# Editing a nanobody against uroporphyrinogen-III synthase

The target is uroporphyrinogen-III synthase from Lachnospiraceae, possibly a single domain of it. The site spans helix, strand and loop residues, mixing charged side chains with nonpolar ones. The binder is a 114-residue nanobody.

Target: MEVPAIATVPYMQQPGIRRALDQLEDYSWVVFTSQVGVRIFFEEMAENDVDVRRLSGVHLAVIGEGTRKALRERGILADLMPEVYEGEALAEALIRQGIRGKKILIPRAAKGNQMLVPMLEGAGAYVEDLPIYETVYRECQSIDLKEEFAGGRIDCVVFTSASTVDGFAAVTGGIDYKKVKAACIGRQTQERARQYGMQCYVAEKATIDSLVELTERIKEDEKETQKIKRM

Starting binder: QVQLQESGGGLVQAGGSLRLSCAASGSTFGIDGMGWYRQAPGKQREFVAISADDKTLYAGSVKGRFTISRDNAKNTVYLQMNSLEPEDTAVYYCNVKDYGFRYWGQGTQVTVSA

Computed backbone of the complex, before any changes:
Amino acid sequence: MEVPAIATVPYMQQPGIRRALDQLEDYSWVVFTSQVGVRIFFEEMAENDVDVRRLSGVHLAVIGEGTRKALRERGILADLMPEVYEGEALAEALIRQGIRGKKILIPRAAKGNQMLVPMLEGAGAYVEDLPIYETVYRECQSIDLKEEFAGGRIDCVVFTSASTVDGFAAVTGGIDYKKVKAACIGRQTQERARQYGMQCYVAEKATIDSLVELTERIKEDEKETQKIKRM
Amino acid sequence: QVQLQESGGGLVQAGGSLRLSCAASGSTFGIDGMGWYRQAPGKQREFVAISADDKTLYAGSVKGRFTISRDNAKNTVYLQMNSLEPEDTAVYYCNVKDYGFRYWGQGTQVTVSA
């Protein structure tokens, strides 16, 4: 049985990103909901010869600590971060800043929090929700998993059954399972992954949609949230 | 490409009701969210209601009077508008999101006379 794995694939040929970069000074806010969104957005800026100083008149909002740190690594301080790392809380924080009539860019995954944009538009903002990457599930058969883990290219591994956990372990013997983030469809799957020593998370519902939502939270819910729970 | 077919607009007296519908076709990846926006003359387009992720959200101005519902088998969203007021007069736009991209209907006129 093949074991799926998650890899992030940028939308490198997204024409909306070039249009947004051409008009960058027109935005009052750029909003990031993940570390991946920050990374890809700035990579696109560099590839299009867009100097970071073009952001000098633009405020930056981040959903949480991991996203804030991604900006800080580039020498940029976020202007806004909500107390709760959720799309609705981020929207509420932006609304309190006075966003009526203002243009907001959200460079993020194709599938993300569905309430963020309607809340901002309901408060009178002009929102450009820009999909710049997607999370894809890749079968292990096409991937050298040990090399991908060593290269830091796997964000987490998605497991839909206990047997998929066993299949993953069968081809990855010798890796440090404490570093494997396991997005599990249910508690039986979670328990099997825990037996191998993985960092285990379980979906709220036993559905693929809930599992996808979990993987997005794992990407944003970096070591800060896990560190807090471990304390 | 997602194609949207809107219907149900028209002229109604204050206090009346209308039901809008919007059928979506051509989706390859499945529709993530479906909702309604409106634009009154001289105003910017504003949010009315959305149904997504087993949640609904309403603009404060329509909460309690409007009800959004979906028939997922037909990829159709409905907006039941009760207790209409002249301030509800606008072009109402269906909005759907498929694989991260937003699609808009052509709009249907709703006119509420005093």
């Amino acid at each position: 049985m093949e074991v799926p794995a998650i890899a992030t694939v940028p939308y490198m040929q997204q024409p909306g990103i070039r249009r947004a970069l051409d008009q960058l000074e027109d935005y009052s806010w750029v909003v990031f909901t993940s570390q991946v969104g920050v990374r890809i957005f700035f990579e696109e800026m560099a590839e299009n010869d867009v100097d970071v100083r073009r952001l000098s008149g633009v405020h930056l909002a981040v959903i949480g600590e991991g996203t804030r740190k991604a900006l800080r690594e580039r020498g940029i301080l976020a202007d806004l971060m909500p107390e709760v790392y959720e799309g609705e809380a981020l929207a509420e924080a932006l609304i309190r800043q006075g966003i009526r009539g203002k243009k907001i860019l959200i460079p993020r995954a194709a599938k993300g929090n569905q309430m963020l944009v309607p809340m901002l538009e309901g408060a009178g903002a002009y929102v450009e929700d820009l999909p710049i990457y997607e999370t894809v599930y890749r079968e292990c058969q096409s991937i050298d998993l040990k090399e991908e883990f060593a290269g830091g290219r796997i964000d987490c591994v998605v497991f839909t059954s206990a047997s998929t956990v066993d299949g993953f372990a069968a081809v990855t013997g010798g890796i440090d399972y404490k570093k494997v983030k396991a997005a599990c469809i249910g508690r039986q799957t979670q328990e099997r992954a825990r037996q191998y020593g993985m960092q285990c998370y379980v979906a709220e519902k036993a559905t693929i949609d809930s599992l996808v939502e979990l993987t997005e939270r794992i990407k944003e819910d970096e070591k800060e949230t896990q560190k807090i729970k471990r304390m | 490409q997602v194609q949207l077919q809107e219907s149900g607009g028209g002229l109604v007296q204050a206090g009346g009701s209308l039901r809008l519908s919007c059928a979506a076709s051509g989706s390859t990846f499945g529709i993530d969210g479906m909702g309604w926006y409106r634009q009154a003359p001289g105003k910017q387009r504003e949010f009315v209601a959305i149904s997504a992720d087993d949640k609904t959200l309403y603009a404060g101005s329509v909460k309690g009077r409007f009800t959004i519902s979906r028939d997922n088998a037909k990829n159709t969203v409905y907006l039941q508008m009760n207790s209409l007021e002249p301030e509800d007069t606008a072009v109402y736009y269906c909005n759907v999101k498929d694989y991260g991209f937003r699609y808009w209907g052509q709009g249907t006129q709703v006119t509420v006379s005093a």

Numbering is sequential along each chain, with no antibody scheme. All structures and binding outcomes here are computed, not measured. Each candidate is built on and compared with the best design so far, initially the starting binder.

## 1. Positions 55 and 97

Q: Binder K55 (CDR2) and K97 (CDR3) form salt bridges with target E88 and D129, respectively, and K97 lies near the like-charged target R108. What is the expected effect of K55Y with K97I?

A: Much weaker predicted binding, with no reliable pose. Removing both salt bridges may cost too much.

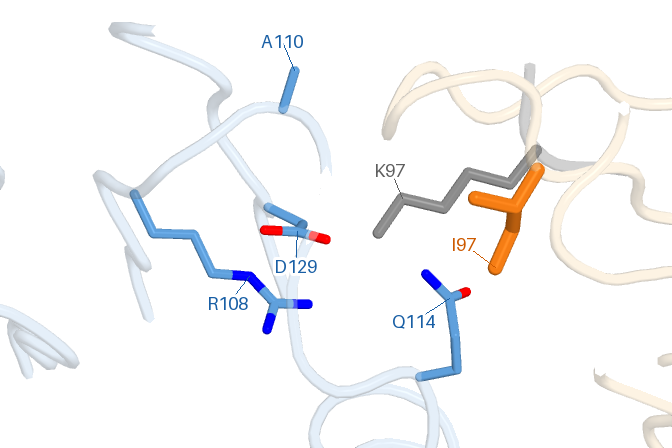
K97I, overlaid on the earlier pose near target R108 and D129, with the old side chain gray, the new one orange and target residues blue. The close-ups each come from a single predicted structure, whose polar contacts are dashed; the description keeps to bonds found in a majority of the models.

## 2. Positions 99 and 100

Q: In CDR3, Y99 hydrogen-bonds to and rests against target E134, while G100 grazes target A110 and P131. Is Y99Q with G100Q an upgrade or a downgrade?

A: A large predicted downgrade, without a dependable pose. Losing the ring, the glycine's flexibility or both could be responsible.

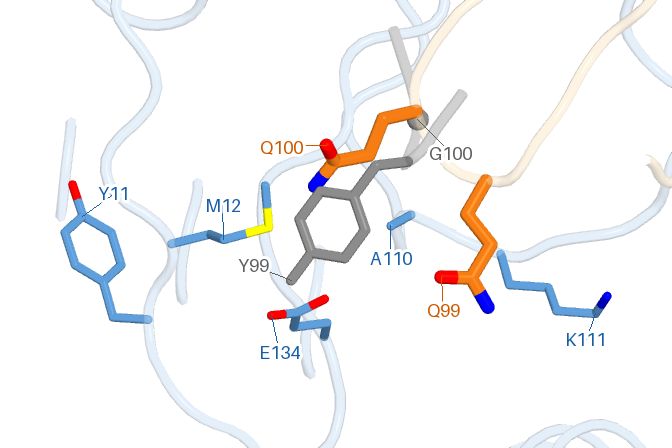
Y99Q and G100Q near target A110, K111 and E134.

## 3. Positions 57, 99 and 101

Q: Binder L57 (CDR2) lies against target M115 and M119, Y99 against target E134, and F101 (CDR3) against target P131. Will L57W, Y99W and F101T bind worse?

A: Yes, predicted binding is worse and placement is uncertain. The tryptophans may be too bulky, and threonine offers proline little surface.

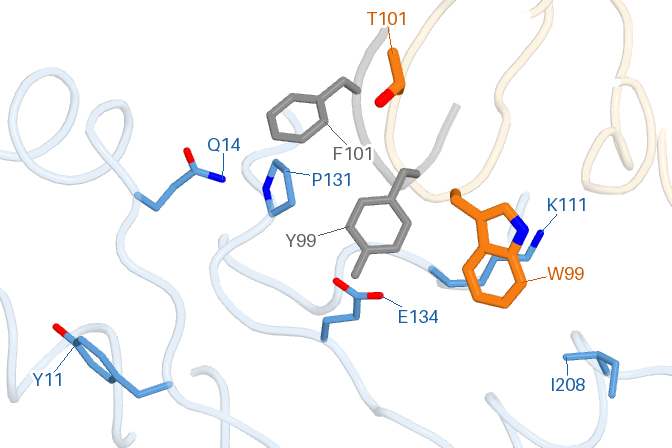
Y99W and F101T near target Y11, P131 and E134.

## 4. Positions 32 and 50

Q: Binder D32 (CDR1) forms a salt bridge with target K111, and I50 (CDR2) sits on target M115 and P118. Are D32S and I50F a good idea or a bad one?

A: A good idea: predicted affinity rises, and both edits carry forward. S32 trades the salt bridge for a hydrogen bond to target Q114. F50 keeps the same partners, and its broad ring plausibly covers them better. The pair gains even though binder Q44 loses its hydrogen bond to target Y126 and binder L57 leaves M115.

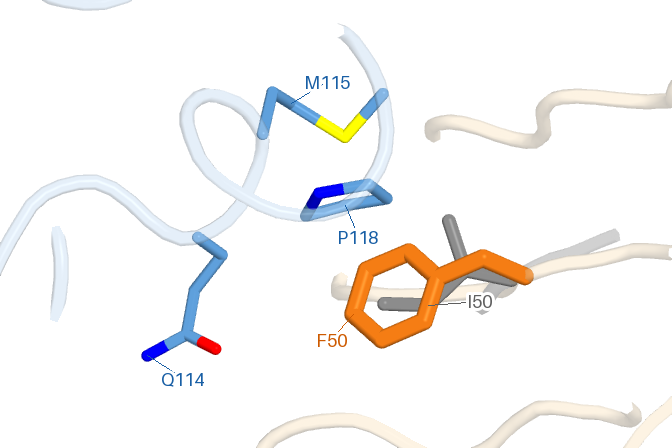
I50F beside target Q114, M115 and P118.

## 5. Positions 33, 53 and 55

Q: Binder G33 (CDR1) brushes target Q114, D53 (CDR2) has no consistent partner, and K55 contacts target E88 and M115. What should G33R, D53P and K55N do to binding?

A: They are expected to diminish it sharply, and no convincing pose emerges. Asparagine cannot keep the E88 salt bridge, and proline may distort CDR2.

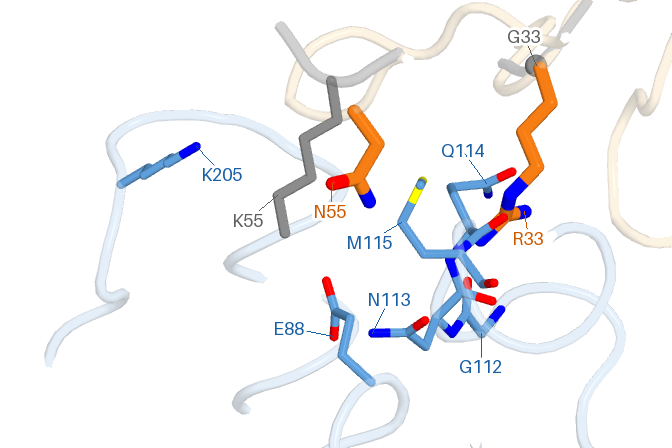
K55N and G33R, overlaid on the earlier pose near target E88, Q114 and M115.

## 6. Positions 32 and 100

Q: Binder S32 hydrogen-bonds to target Q114, and G100 makes a backbone-to-backbone hydrogen bond with target A110. Is S32R with G100S an upgrade or a downgrade?

A: A steep downgrade in the model. R32 lies against Q114 and gains a salt bridge to target D209, but S100 touches A110 without the backbone bond, and binder Y99 loses target E134. The CDR3 losses may outweigh the new charge pair.

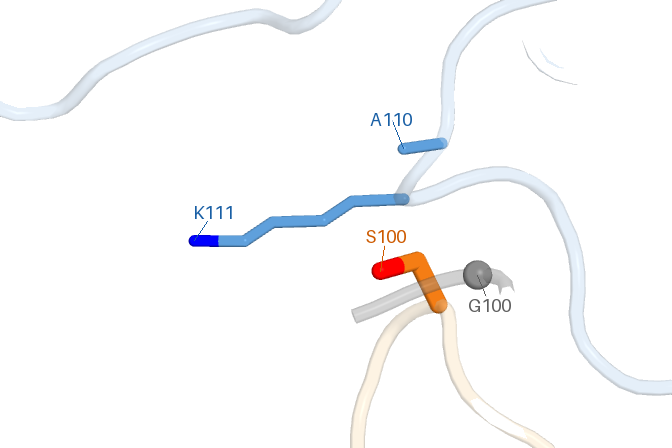
G100S beside target A110 and K111.

## 7. Positions 100 and 101

Q: Binder G100 bonds to the backbone of target A110, and F101 covers target P131. Will G100Q with F101N bind worse?

A: Yes, it is predicted to. Q100 only skims target Y11, N101 finds no lasting partner, and binder Y99 loses target E134. These polar replacements appear to loosen CDR3.

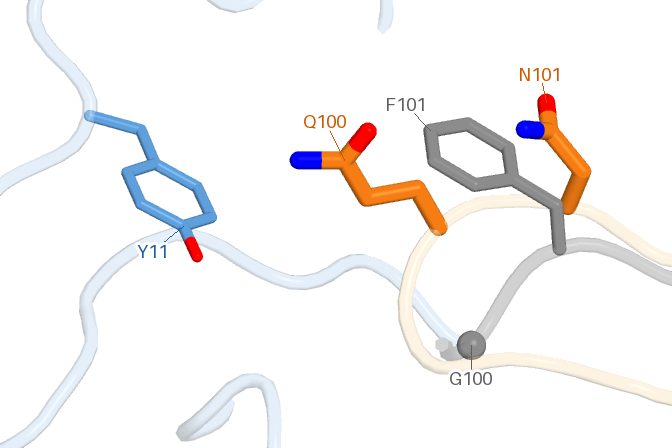
G100Q and F101N near target Y11, with the old binder overlaid on the new pose.

## 8. Positions 54 and 57

Q: In CDR2, D54 just reaches target K205, and L57 rests on target P118 and M119. Good idea or bad: D54S with L57F?

A: Bad; predicted binding drops. S54 has no regular contact, and F57 gains no partners. Binder F50 loses target M115 and binder Y99 stops resting on target E134, so the added ring may disturb the fit.

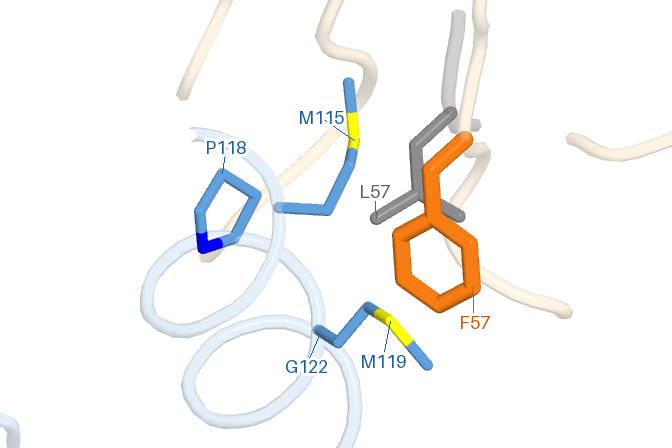
L57F near target M115, P118 and M119.

## 9. Positions 33 and 53

Q: Binder G33 lightly touches target Q114, and D53 lacks a steady partner. What is the expected effect of G33Y with D53L?

A: A large loss of predicted binding. L53 and binder F50 settle against Q114, but Y33 only grazes target Q114 and V117. The pose shifts and binder Y99 leaves target A110, suggesting that the added bulk displaces the nanobody.

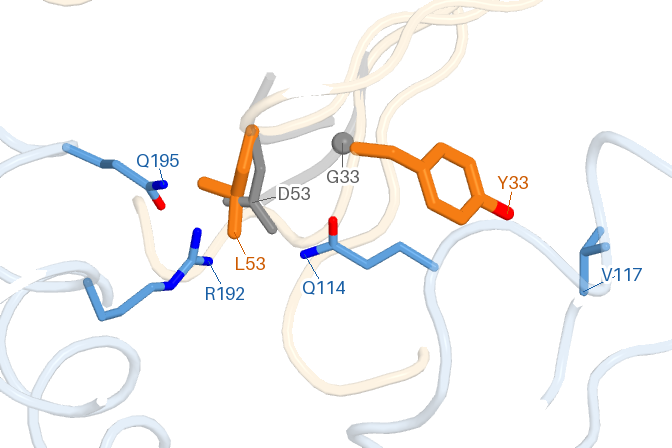
D53L and G33Y near target Q114 and V117, with the old binder overlaid on the new pose.

## 10. Positions 53 and 55

Q: Binder D53 has no stable contact, while K55 pairs with target E88 and lies on target M115. Is D53N with K55R an upgrade or a downgrade?

A: A predicted downgrade. R55 keeps both contacts, N53 brushes target Q114, and binder Q44 and L57 regain contacts. These changes do not explain the decline.

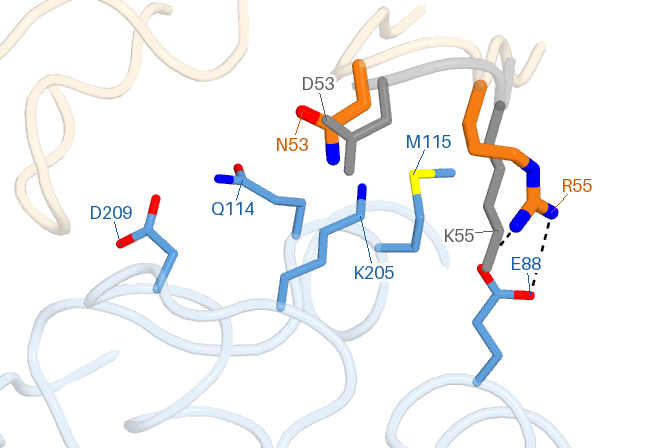
K55R and D53N near target E88, Q114 and M115.

## 11. Positions 33 and 97

Q: Binder G33 grazes target Q114, while K97 pairs with target D129 close to target R108. Will G33Q with K97W bind worse?

A: No, better in the prediction, and both edits join the best design so far. Q33 rests against Q114. W97 covers target V117 and hydrogen-bonds to D129. Tryptophan probably suits this spot because it adds nonpolar surface and keeps a hydrogen-bond donor without placing positive charge near R108. Neither edit is tested alone.

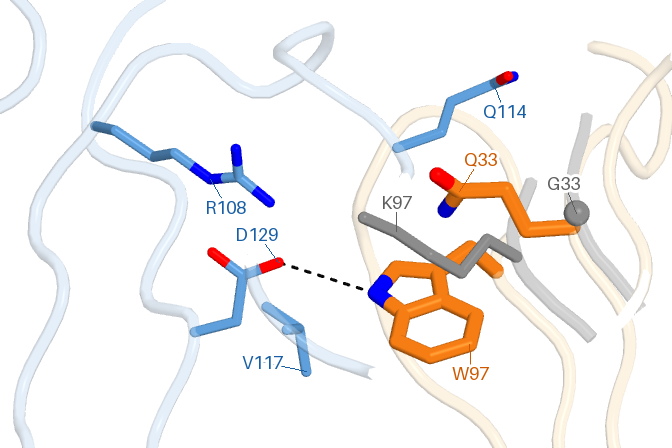
K97W and G33Q near target R108, Q114, V117 and D129.

## 12. Positions 32, 52 and 55

Q: Binder S32 now only brushes target Q114, A52 (CDR2) presses against it, and K55 contacts target E88 and M115. Are S32N, A52G and K55R a good idea or a bad one?

A: Good; modelled affinity rises, and all three carry forward. N32 and G52 touch Q114 lightly, and R55 keeps lysine's contacts. Binder F50 and D53 now lie against Q114, with D53 adding hydrogen bonds. Removing alanine's methyl group may let CDR2 settle closer. R55 also appears in losing candidate 10, so it cannot simply take the credit.

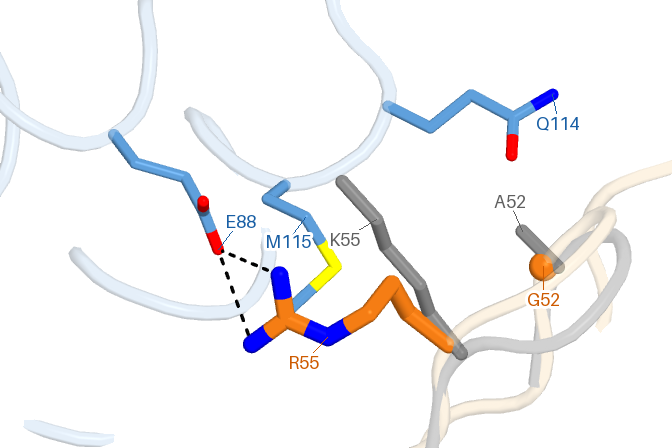
K55R and A52G near target E88, Q114 and M115.

## 13. Positions 99 and 101

Q: Binder Y99 lies on target A110, K111 and E134, and F101 on target Y11 and P131. What should Y99W with F101Y do?

A: It is expected to weaken binding. W99 retains only a faint contact with A110, and Y101 keeps P131 but loses Y11. The larger side chains seem to fit less well.

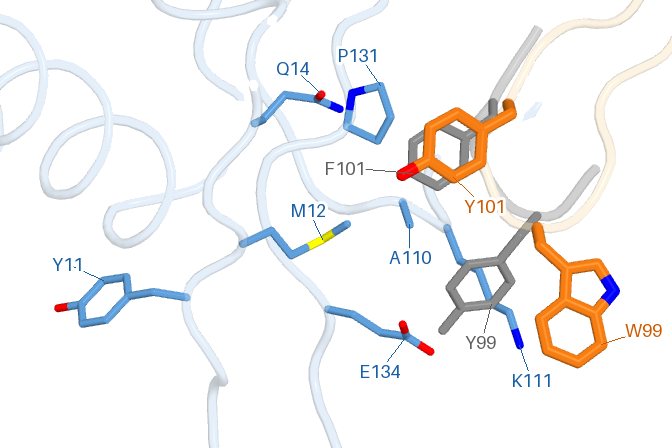
Y99W and F101Y near target Y11, A110, P131 and E134.

## 14. Positions 100 and 101

Q: Binder G100 skims target A110 and P131, and F101 rests on target Y11 and P131. Is G100S with F101Y an upgrade or a downgrade?

A: A computed downgrade. S100 sits more firmly on A110 and P131, but Y101 loses steady contact and binder W97 loses its hydrogen bond to target D129. Even small additions may unseat this loop.

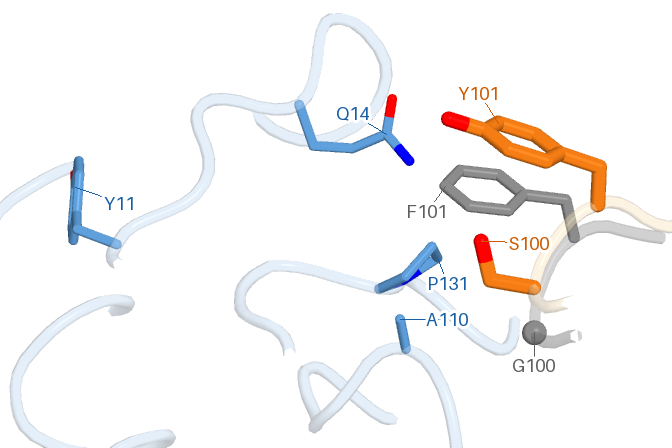
F101Y and G100S near target Y11, A110 and P131.

## 15. Positions 53, 55 and 99

Q: Binder D53 hydrogen-bonds to and lies against target Q114, R55 contacts target E88 and M115, and Y99 covers target A110, K111 and E134. Will D53N, R55K and Y99W bind worse?

A: Yes, far worse by prediction. K55 preserves its contacts, but N53 keeps only a hydrogen bond to Q114, and W99 merely grazes A110 and E134. Binder F101 swaps target Y11 for M12. Poorer fit in both loops is the likely cause.

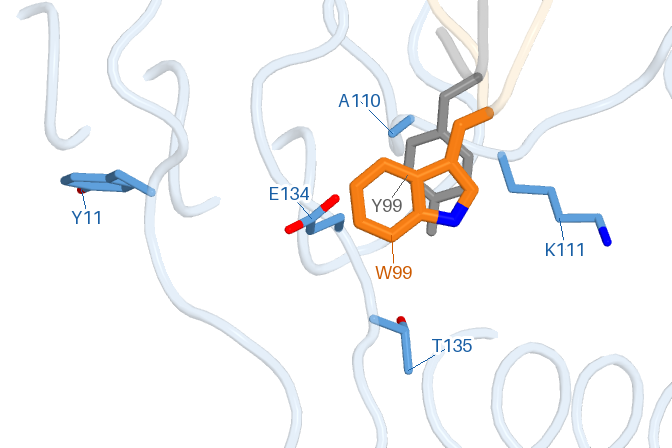
Y99W near target A110, K111 and E134.

## 16. Positions 33 and 50

Q: Binder Q33 rests on target Q114, and F50 spans target Q114, M115 and P118. Good idea or bad: Q33H with F50M?

A: Bad; predicted binding falls steeply, with no trustworthy pose. Flexible methionine may replace the flat ring poorly, or histidine may fit badly beside Q114.

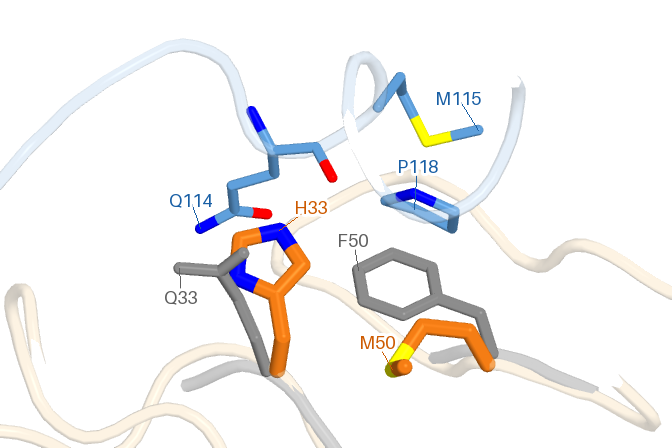
F50M and Q33H, overlaid on the earlier pose near target Q114, M115 and P118.

## 17. Positions 100 and 102

Q: Binder G100 lightly touches target A110 and P131, and R102 (CDR3) forms a salt bridge with target E121. What is the expected effect of G100K with R102K?

A: Greatly diminished predicted binding, with placement unresolved. Lysine may crowd position 100 or pair with E121 less well than arginine does.

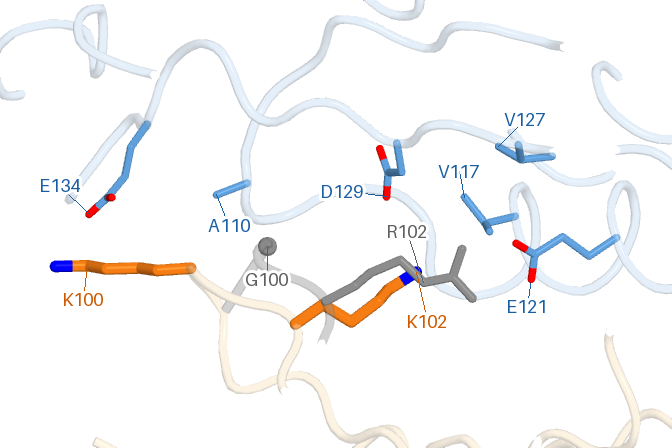
G100K and R102K near target A110, E121 and D129.

## What this target wants

Candidate 12 is the overall best, carrying D32N, G33Q, I50F, A52G, K55R and K97W. Its predicted binding is far better than the starting binder's, and its modelled interface is confident.

Final binder: QVQLQESGGGLVQAGGSLRLSCAASGSTFGINQMGWYRQAPGKQREFVAFSGDDRTLYAGSVKGRFTISRDNAKNTVYLQMNSLEPEDTAVYYCNVWDYGFRYWGQGTQVTVSA

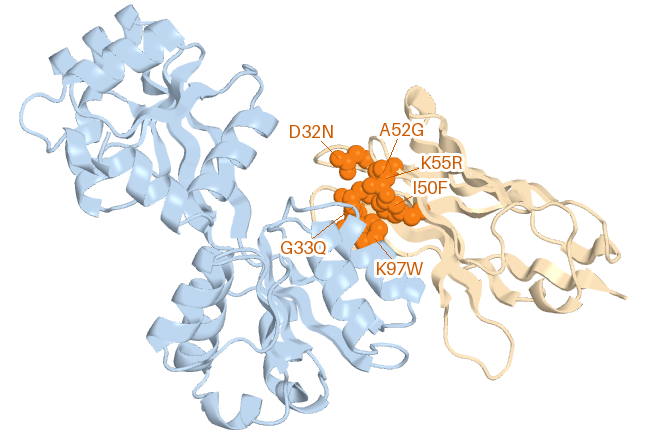
The final complex, with the target pale blue, the binder pale orange and changed side chains as orange spheres.

Because edits come in groups, individual preferences are inferences. The predictions favor nonpolar cover for target M115, P118 and M119, supplied by binder F50 and L57, with framework F47 also on P118. Around target Q114, they favor polar binder Q33 and D53 with a small residue at 52. Binder position 55 suits a long positive side chain reaching target E88, while binder R102 and the unedited framework Y37 engage target E121.

In CDR3, the predictions favor W97 for target V117 and D129, Y99 for target A110, K111 and E134, glycine at 100, and F101 for target Y11 and P131. They argue against replacing binder residues 99 to 101, enlarging L57, changing D53 or removing the positive charge at 55: every candidate with such an edit fares worse.